# Side-chain replacements in an antibody Fv against Ycf53

The target is Ycf53, an uncharacterized protein from *Cyanidium caldarium*; the sequence shown may be just one domain.

Target sequence: MNRIRFISLILNLDSCDSNIQEYSRLAYVHDLNKLMDENFVSLLLIILKLAKNSKRLQPTYHNVYLFNLLKSYALSEIDGYVLGHFSRGFVNTLMHYKNAQYETLESLLSANNFFEANKFTQQILLELAGEQSKQRNWMYFTDVHSINHQSVSDLNHLWELYSQGNFGFSIQKRIWISVNKNWKKFWKKIGWINSNSKWLKYPGEFMWAVNAPPGHLPLFNQLRGVYVLEFIFDYYL

Starting antibody Fv: VH: QVQLVQSGAEVKKPGASVKVSCETSGYTFTSYGISWVRQAPGHGLEWMGWIIAYFGDTNYAQKLQGRVTMTTDTSTSTAYMELRSLRSDDTAVYYCARDEWFGESAFDIWGQGTLVTVSS VL: DIQMTQSPSSVSASVGDRVTITCRASQGISSWLAWFQHKPGKAPKLLIYSASSLQSGVPSRFSGSGSGTDFTLTISSLQPEDFATYYCQQYNRYPLTFGQGTRLEIK

Here is the predicted structure of the unmutated complex.
Amino acid sequence: MNRIRFISLILNLDSCDSNIQEYSRLAYVHDLNKLMDENFVSLLLIILKLAKNSKRLQPTYHNVYLFNLLKSYALSEIDGYVLGHFSRGFVNTLMHYKNAQYETLESLLSANNFFEANKFTQQILLELAGEQSKQRNWMYFTDVHSINHQSVSDLNHLWELYSQGNFGFSIQKRIWISVNKNWKKFWKKIGWINSNSKWLKYPGEFMWAVNAPPGHLPLFNQLRGVYVLEFIFDYYL
Amino acid sequence: QVQLVQSGAEVKKPGASVKVSCETSGYTFTSYGISWVRQAPGHGLEWMGWIIAYFGDTNYAQKLQGRVTMTTDTSTSTAYMELRSLRSDDTAVYYCARDEWFGESAFDIWGQGTLVTVSS
Amino acid sequence: DIQMTQSPSSVSASVGDRVTITCRASQGISSWLAWFQHKPGKAPKLLIYSASSLQSGVPSRFSGSGSGTDFTLTISSLQPEDFATYYCQQYNRYPLTFGQGTRLEIK
Repeated sequence: MNRIRFISLILNLDSCDSNIQEYSRLAYVHDLNKLMDENFVSLLLIILKLAKNSKRLQPTYHNVYLFNLLKSYALSEIDGYVLGHFSRGFVNTLMHYKNAQYETLESLLSANNFFEANKFTQQILLELAGEQSKQRNWMYFTDVHSINHQSVSDLNHLWELYSQGNFGFSIQKRIWISVNKNWKKFWKKIGWINSNSKWLKYPGEFMWAVNAPPGHLPLFNQLRGVYVLEFIFDYYL
Repeated sequence: QVQLVQSGAEVKKPGASVKVSCETSGYTFTSYGISWVRQAPGHGLEWMGWIIAYFGDTNYAQKLQGRVTMTTDTSTSTAYMELRSLRSDDTAVYYCARDEWFGESAFDIWGQGTLVTVSS
Repeated sequence: DIQMTQSPSSVSASVGDRVTITCRASQGISSWLAWFQHKPGKAPKLLIYSASSLQSGVPSRFSGSGSGTDFTLTISSLQPEDFATYYCQQYNRYPLTFGQGTRLEIK
């Protein structure tokens, strides 16, 4: 019974979509560690490979979490062989992202290395904005217009999936709208400024874990104004 | 080619105010912050606070709260530090330094320093 | 506030000597530590950032190491222009704080 529910969650086959209980699913998934044995792990990996081949599997933060869990239990040669078909990363494999840098970003996120994932996200954005932004090591405000819409969407999708819906530009946008687009209220709500409205010191005063405030990551440098982030919110999300 | 050029030395009496300027060139002024650091004779370096050039947001050392005001003028790419109610122990060389809030580096470019002498 | 304590307070050394200066933070600062060289009448000069990264234009005889609370600046072969006061500075959190300085003097 619990194993059948596990299979349903990892395959995203639960069609009872009442916007249910995303937190409840997550808590239930955390308890599922007790169901793992080597035969069930191998079965799930084989099922995932077959579902991948049928092109019906879509990534969710549930199955991203469950896949990482399966990887931690995978010991057999057949498990290693099946995992080889996801060598680009679970999400990258399922979504066929075109930018090879998203494989590195996914690897950092899957390891909960949010500090390096954040730094790498800044590097990706600079490269997408053009050679001059990359060489300057910061984005001039007009450079944002050169960024491909899909690239921002894909980058955001990875952040959402590997943070259990806590991080990403989309989460930041939602919070920004919820405070009537007031930037200081937004920065305080996502934890970039403290209760005294003072900017936190990068990097030591920021939180590099999933328990940070909703929307806390990825960081975006505000010293150069709000235009770039506002453009991302308004036009790319 | 990045430069921070500060105003000249000043002599003040106790209770007066001083306003030191820091004119920047060779980079986009509104893309960085400015920190102020001072050194009293015979003492080490002391961070006073910083200002975001774009927003004018500040963070002052607690010791100086209420006596210091940092401002910017984006039209001239200049930062200012004003210290009020001067005391003899405010005699120091005052430096501005370029501050990169969102980076791994420290103060990479400094002004030449401004000597402020507070004496009766 | 994070207190930064340097040791020694001064060092007498000869050209060609290897010099080591230490810096201890009152609490963990990861690798967010810089070293500055300061000569009378001049602005401080950044030597090392992120505990061990050499600033552009700084000679390779300067090196930094450490993480957490204990950090070291090393000058591998002292040159005449290296006689100065050296400061460590933490930039892990506000307020930014400096060590009290180490004066490096010619023997």

The site consists mostly of loops. It combines hydrophobic side chains, such as Trp199, Phe206 and Leu223, with the basic residues Lys119, Lys201 and Arg224.

All structures and outcomes here come from a prediction model, and real binding may differ. Binder residues are marked heavy or light, and numbering is sequential along each chain. Each candidate is built from and compared with the reference, the best design so far.

## Heavy p.Glu104Gln + heavy p.Ala106Asp

In CDR-H3, heavy Glu104 forms a salt bridge with target Lys119, while heavy Ala106 has no consistent partner. The candidate comes out far behind in the prediction. It cannot be placed reliably on the target, so its contacts offer no explanation.

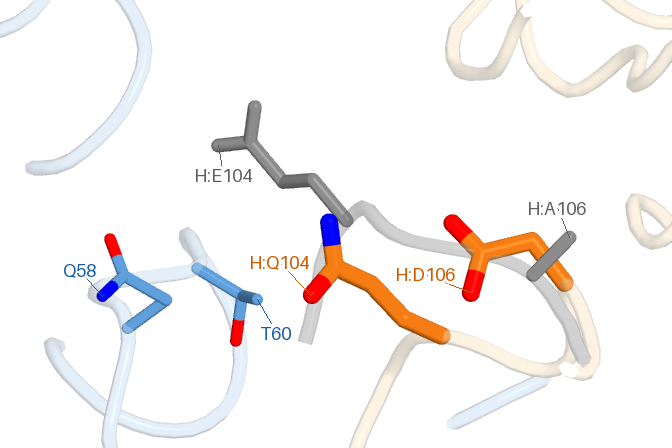
Heavy p.Glu104Gln + heavy p.Ala106Asp near target Gln58 and Thr60, with the old binder overlaid on the new pose (old side chains gray, new orange, target blue). The close-ups each come from a single predicted structure, whose polar contacts are dashed; the description keeps to bonds found in a majority of the models.

## Heavy p.Trp101Asn + light p.Tyr94His

Heavy Trp101 in CDR-H3 rests against target Trp199, Phe206, Asn221 and Leu223 and hydrogen-bonds to the Leu200 backbone. Light Tyr94 in CDR-L3 contacts target Lys201 and Glu205. The calculation strongly disfavors this pair and finds no dependable pose. Removing a large ring from hydrophobic surroundings is a plausible cause, although neither replacement is tested alone.

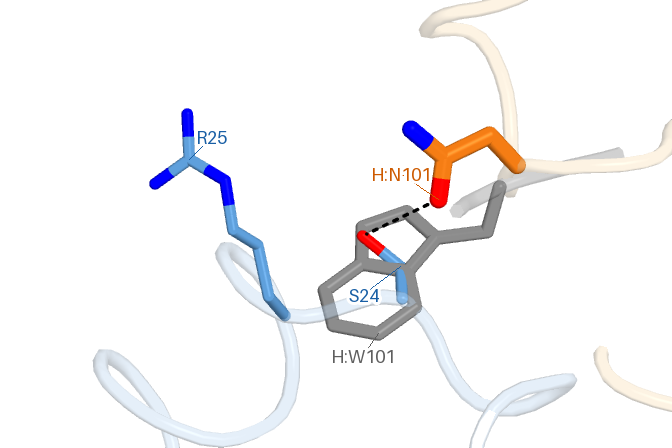
Heavy p.Trp101Asn near target Ser24 and Arg25, with the old binder overlaid on the new pose.

## Heavy p.Ala106Asp

Heavy Ala106, which lacks a steady contact, is now replaced alone. This candidate probably underperforms in silico. The aspartate pairs with target Lys201, but the pose shifts: heavy Glu104 loses its salt bridge and heavy Phe102 leaves target Gln122. These losses may outweigh the gain. The much larger setback with heavy p.Glu104Gln added suggests that the glutamine is costly in this background.

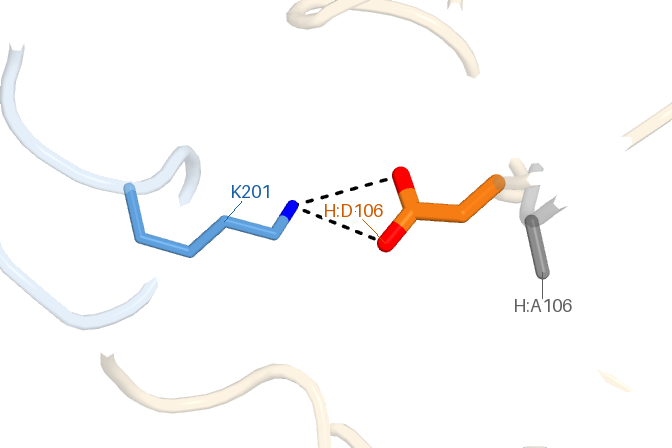
Heavy p.Ala106Asp beside target Lys201.

## Heavy p.Asn59Lys + heavy p.Glu104Asp

Heavy Asn59 in CDR-H2 lies against target Lys198, and heavy Glu104 pairs with target Lys119. Together the replacements are predicted to destabilize the complex severely, leaving the binder's position uncertain. Repulsion between lysines or the shorter reach of aspartate could be responsible.

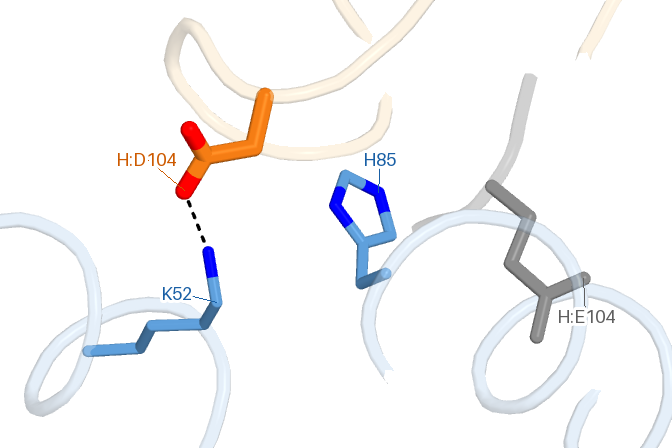
Heavy p.Glu104Asp near target Lys52 and His85, with the old binder overlaid on the new pose.

## Heavy p.Thr28Arg + heavy p.Ala106Asp

Heavy Thr28 in CDR-H1 touches target Trp138, whereas heavy Ala106 has no regular partner. The candidate outperforms the starting design in silico and becomes the reference.

The arginine lies against target Tyr140, and the aspartate forms a salt bridge with target Lys201. Heavy Glu100 gains a hydrogen bond to target Asn221, though heavy Glu104 again loses its salt bridge. Since the aspartate alone does not help, the arginine appears to tip the balance here, perhaps because its flat, cationic end suits an aromatic ring.

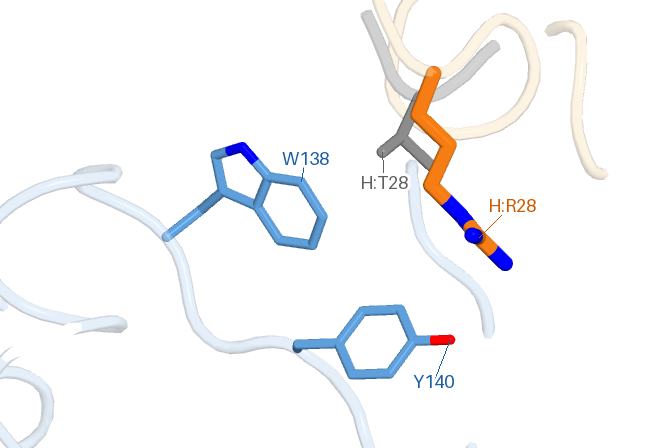
Heavy p.Thr28Arg with target Trp138 and Tyr140.

## Heavy p.Arg28Thr + heavy p.Ile52Thr + heavy p.Ile109Tyr

Heavy Arg28 contacts target Tyr140, heavy Ile52 in CDR-H2 touches target Trp199 and Leu223, and heavy Ile109 in CDR-H3 makes no lasting contact. The combination is slightly disfavored by the calculation. Heavy Thr28 returns to target Trp138, heavy Thr52 keeps only target Leu223, and heavy Tyr109 finds no partner. Reduced packing may contribute, but no single replacement can be blamed.

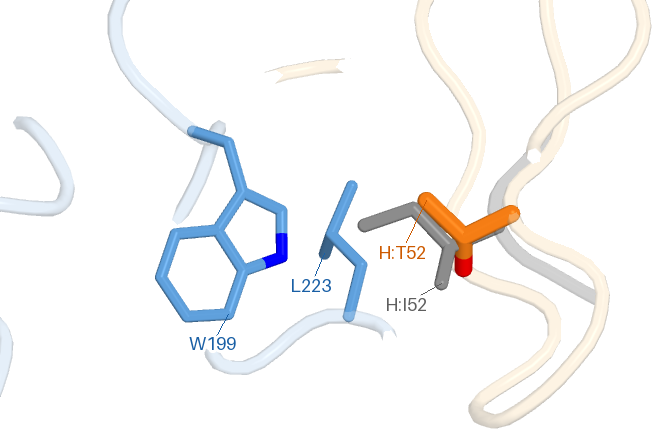
Heavy p.Ile52Thr with target Trp199 and Leu223.

## Heavy p.Arg28Thr + heavy p.Gly103Ser + light p.Asn92His

Heavy Arg28 sits against target Tyr140, and heavy Gly103 in CDR-H3 has no steady partner. Light Asn92 in CDR-L3 shares a backbone-to-backbone hydrogen bond with target Glu205. This set is predicted to be deleterious. The histidine rests against target Gly204 without that bond, while the threonine and serine only graze target Trp138 and Tyr202, respectively. The histidine may disturb the fit between the two backbones.

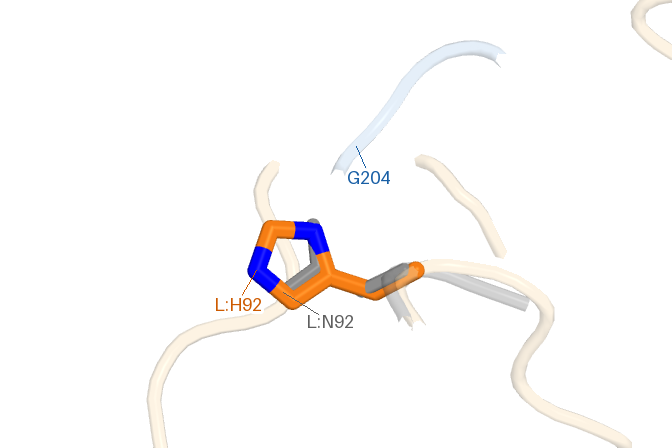
Light p.Asn92His beside target Gly204.

## Heavy p.Arg28Thr + heavy p.Gly103Ser

The same heavy replacements, at Arg28 beside target Tyr140 and at the unengaged Gly103, now leave light Asn92 intact. They are predicted to be neutral, and the reference stays. Both new side chains make only glancing contact, while heavy Glu104 gains packing against target Phe115 and Lys119. The comparison points to light p.Asn92His as the previous candidate's liability.

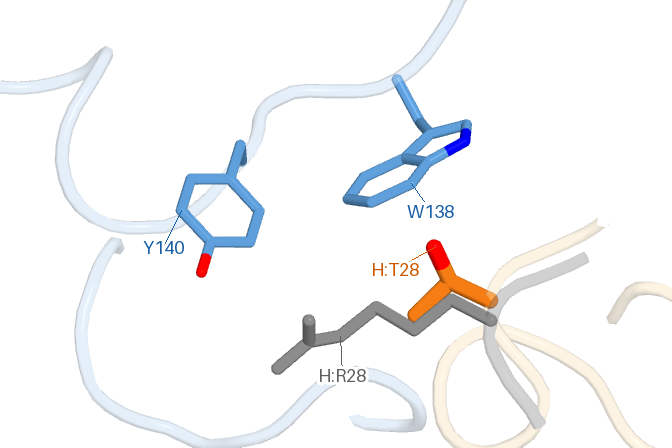
Heavy p.Arg28Thr with target Trp138 and Tyr140.

## Light p.Leu96Gln

Light Leu96 in CDR-L3 lies against target Lys201. Its replacement comes out slightly ahead in the prediction and is carried forward. Glutamine keeps the contact, and light Asn92 and Arg93 gain hydrogen bonds to the backbone of target Gly204. A polar amide may be a better neighbor for lysine than leucine is, helping the loop settle.

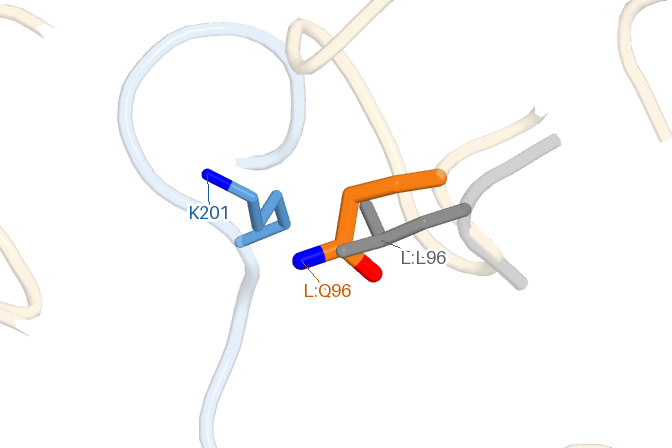
Light p.Leu96Gln beside target Lys201.

## Heavy p.Arg28Thr + heavy p.Phe102Leu

Heavy Arg28 touches target Tyr140, while heavy Phe102 in CDR-H3 nestles among target Tyr202, Phe206, Leu219, Phe220 and Asn221. The candidate roughly ties with the reference in silico and is not kept. Threonine makes no steady contact, but leucine retains all the phenylalanine's partners, suggesting that this pocket does not require an aromatic ring.

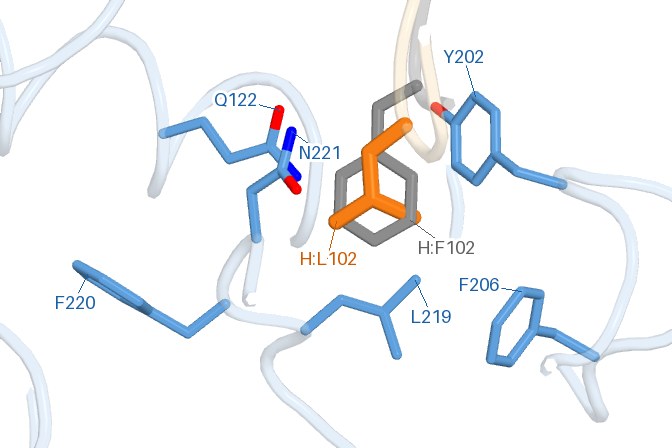
Heavy p.Phe102Leu among target Gln122, Tyr202, Phe206, Leu219, Phe220 and Asn221.

## Heavy p.Arg28Thr + heavy p.Gly103Ser, with light Gln96 present

In the current reference, heavy Arg28 contacts target Tyr140 and heavy Gly103 brushes target Tyr202. The calculation shows no clear preference, so the reference stands. Serine adds no firmer contact, and threonine has no regular partner. The arginine's contact therefore seems dispensable in this setting.

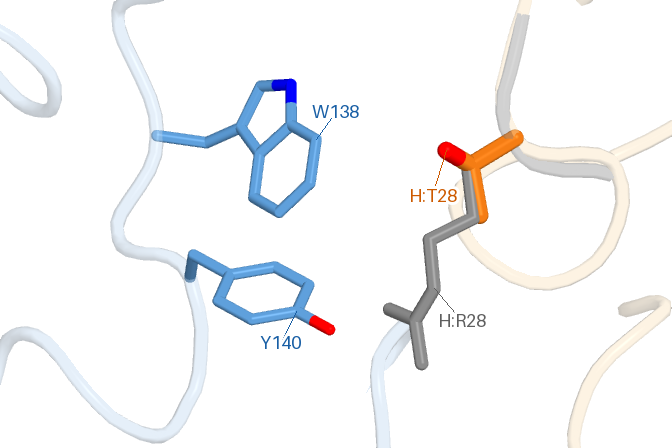
Heavy p.Arg28Thr shown with target Trp138 and Tyr140.

## Heavy p.Phe102Leu

Heavy Phe102, in the pocket around target Tyr202 and Phe206, is now replaced alone. The change is predicted to be neutral and is not adopted. Leucine again reaches the same residues. The earlier candidate that also carries heavy p.Arg28Thr fares similarly, further evidence that the arginine matters little here.

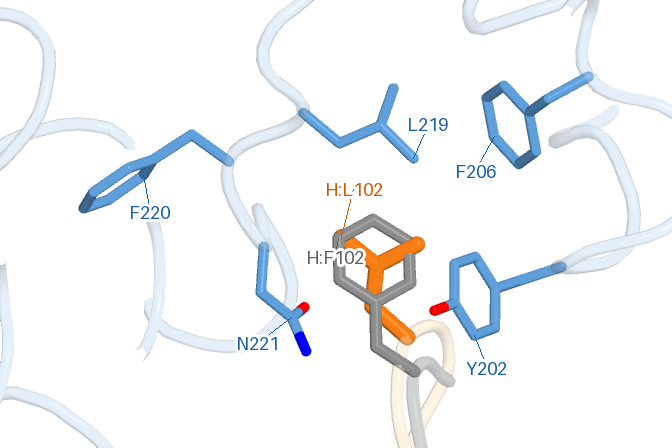
Heavy p.Phe102Leu among target Tyr202, Phe206, Leu219, Phe220 and Asn221.

## Heavy p.Ile52Ser + heavy p.Phe102Leu

Heavy Ile52 touches target Trp199 and Leu223, and heavy Phe102 occupies the pocket just described. The pair is predicted to stabilize the complex slightly, giving a new reference.

Serine keeps only target Leu223, while leucine preserves the pocket contacts. Heavy Tyr54 and Phe55 now also reach target Leu223, although heavy Phe55 leaves target Gly225 and Val226. Because leucine alone is neutral, serine probably supplies the gain in this background, perhaps by making room for its aromatic neighbors. The earlier threonine at this position comes with other replacements, so it is no clean test of size.

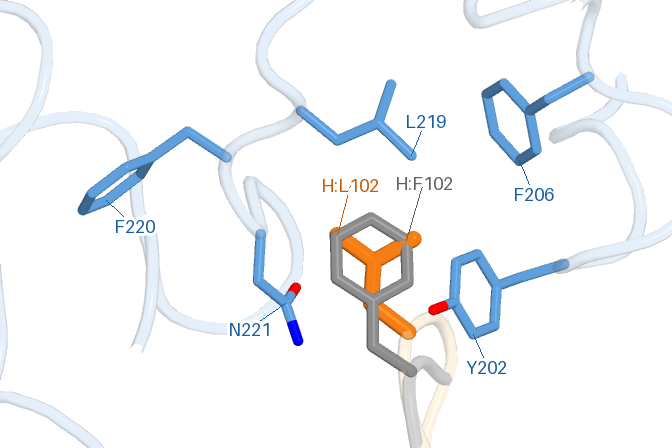
Heavy p.Phe102Leu with target Tyr202, Phe206, Leu219, Phe220 and Asn221.

## Heavy p.Arg28Trp

Heavy Arg28 now lies against both target Trp138 and Tyr140. The candidate comes out about level in the prediction, and arginine stays. Tryptophan touches the same rings, suggesting that this contact does not depend on a positive charge.

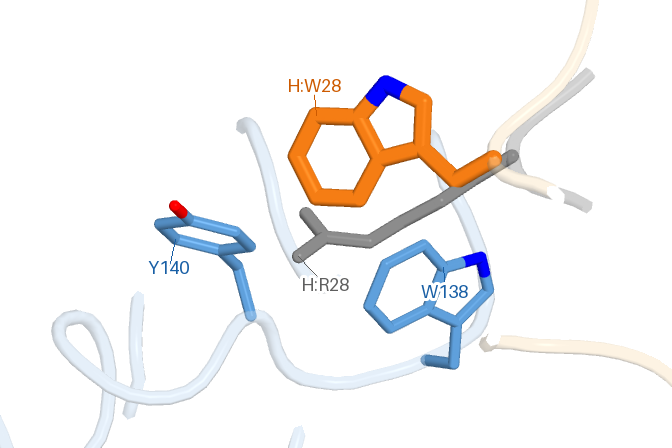
Heavy p.Arg28Trp with target Trp138 and Tyr140.

## The resulting design

The best design carries heavy p.Thr28Arg + heavy p.Ile52Ser + heavy p.Phe102Leu + heavy p.Ala106Asp + light p.Leu96Gln. It far outperforms the starting Fv in silico. Its interface is confidently modelled and includes the salt bridge between heavy Glu104 and target Lys119.

Final sequence: VH: QVQLVQSGAEVKKPGASVKVSCETSGYRFTSYGISWVRQAPGHGLEWMGWISAYFGDTNYAQKLQGRVTMTTDTSTSTAYMELRSLRSDDTAVYYCARDEWLGESDFDIWGQGTLVTVSS VL: DIQMTQSPSSVSASVGDRVTITCRASQGISSWLAWFQHKPGKAPKLLIYSASSLQSGVPSRFSGSGSGTDFTLTISSLQPEDFATYYCQQYNRYPQTFGQGTRLEIK

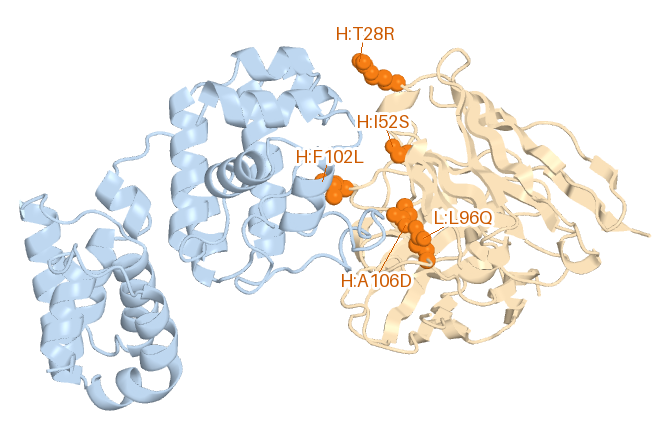
The whole final complex, with the target pale blue, the binder pale orange and side chains that differ from the start as orange spheres.

## What this target wants from a binder

The predictions favor a hydrophobic core bordered by acidic side chains. Heavy Trp101 covers target Trp199, Phe206 and Leu223, and either leucine or phenylalanine at heavy position 102 fills the adjoining pocket. Heavy Glu100, Glu104 and Asp106 pair with target Arg224, Lys119 and Lys201, respectively, although the aspartate brings no benefit alone.

Smaller predicted gains come with serine at heavy position 52, among the aromatic residues around target Leu223, and glutamine at light position 96, beside target Lys201. Heavy position 28 depends on context: arginine helps when it arrives with heavy Asp106, but threonine and tryptophan later do about as well.

The calculations argue against histidine at light position 92 and glutamine at heavy position 104. They also strongly disfavor heavy p.Trp101Asn + light p.Tyr94His and heavy p.Asn59Lys + heavy p.Glu104Asp, though only as pairs. Keeping the large ring at heavy position 101 and the glutamate at heavy position 104 is the cautious choice.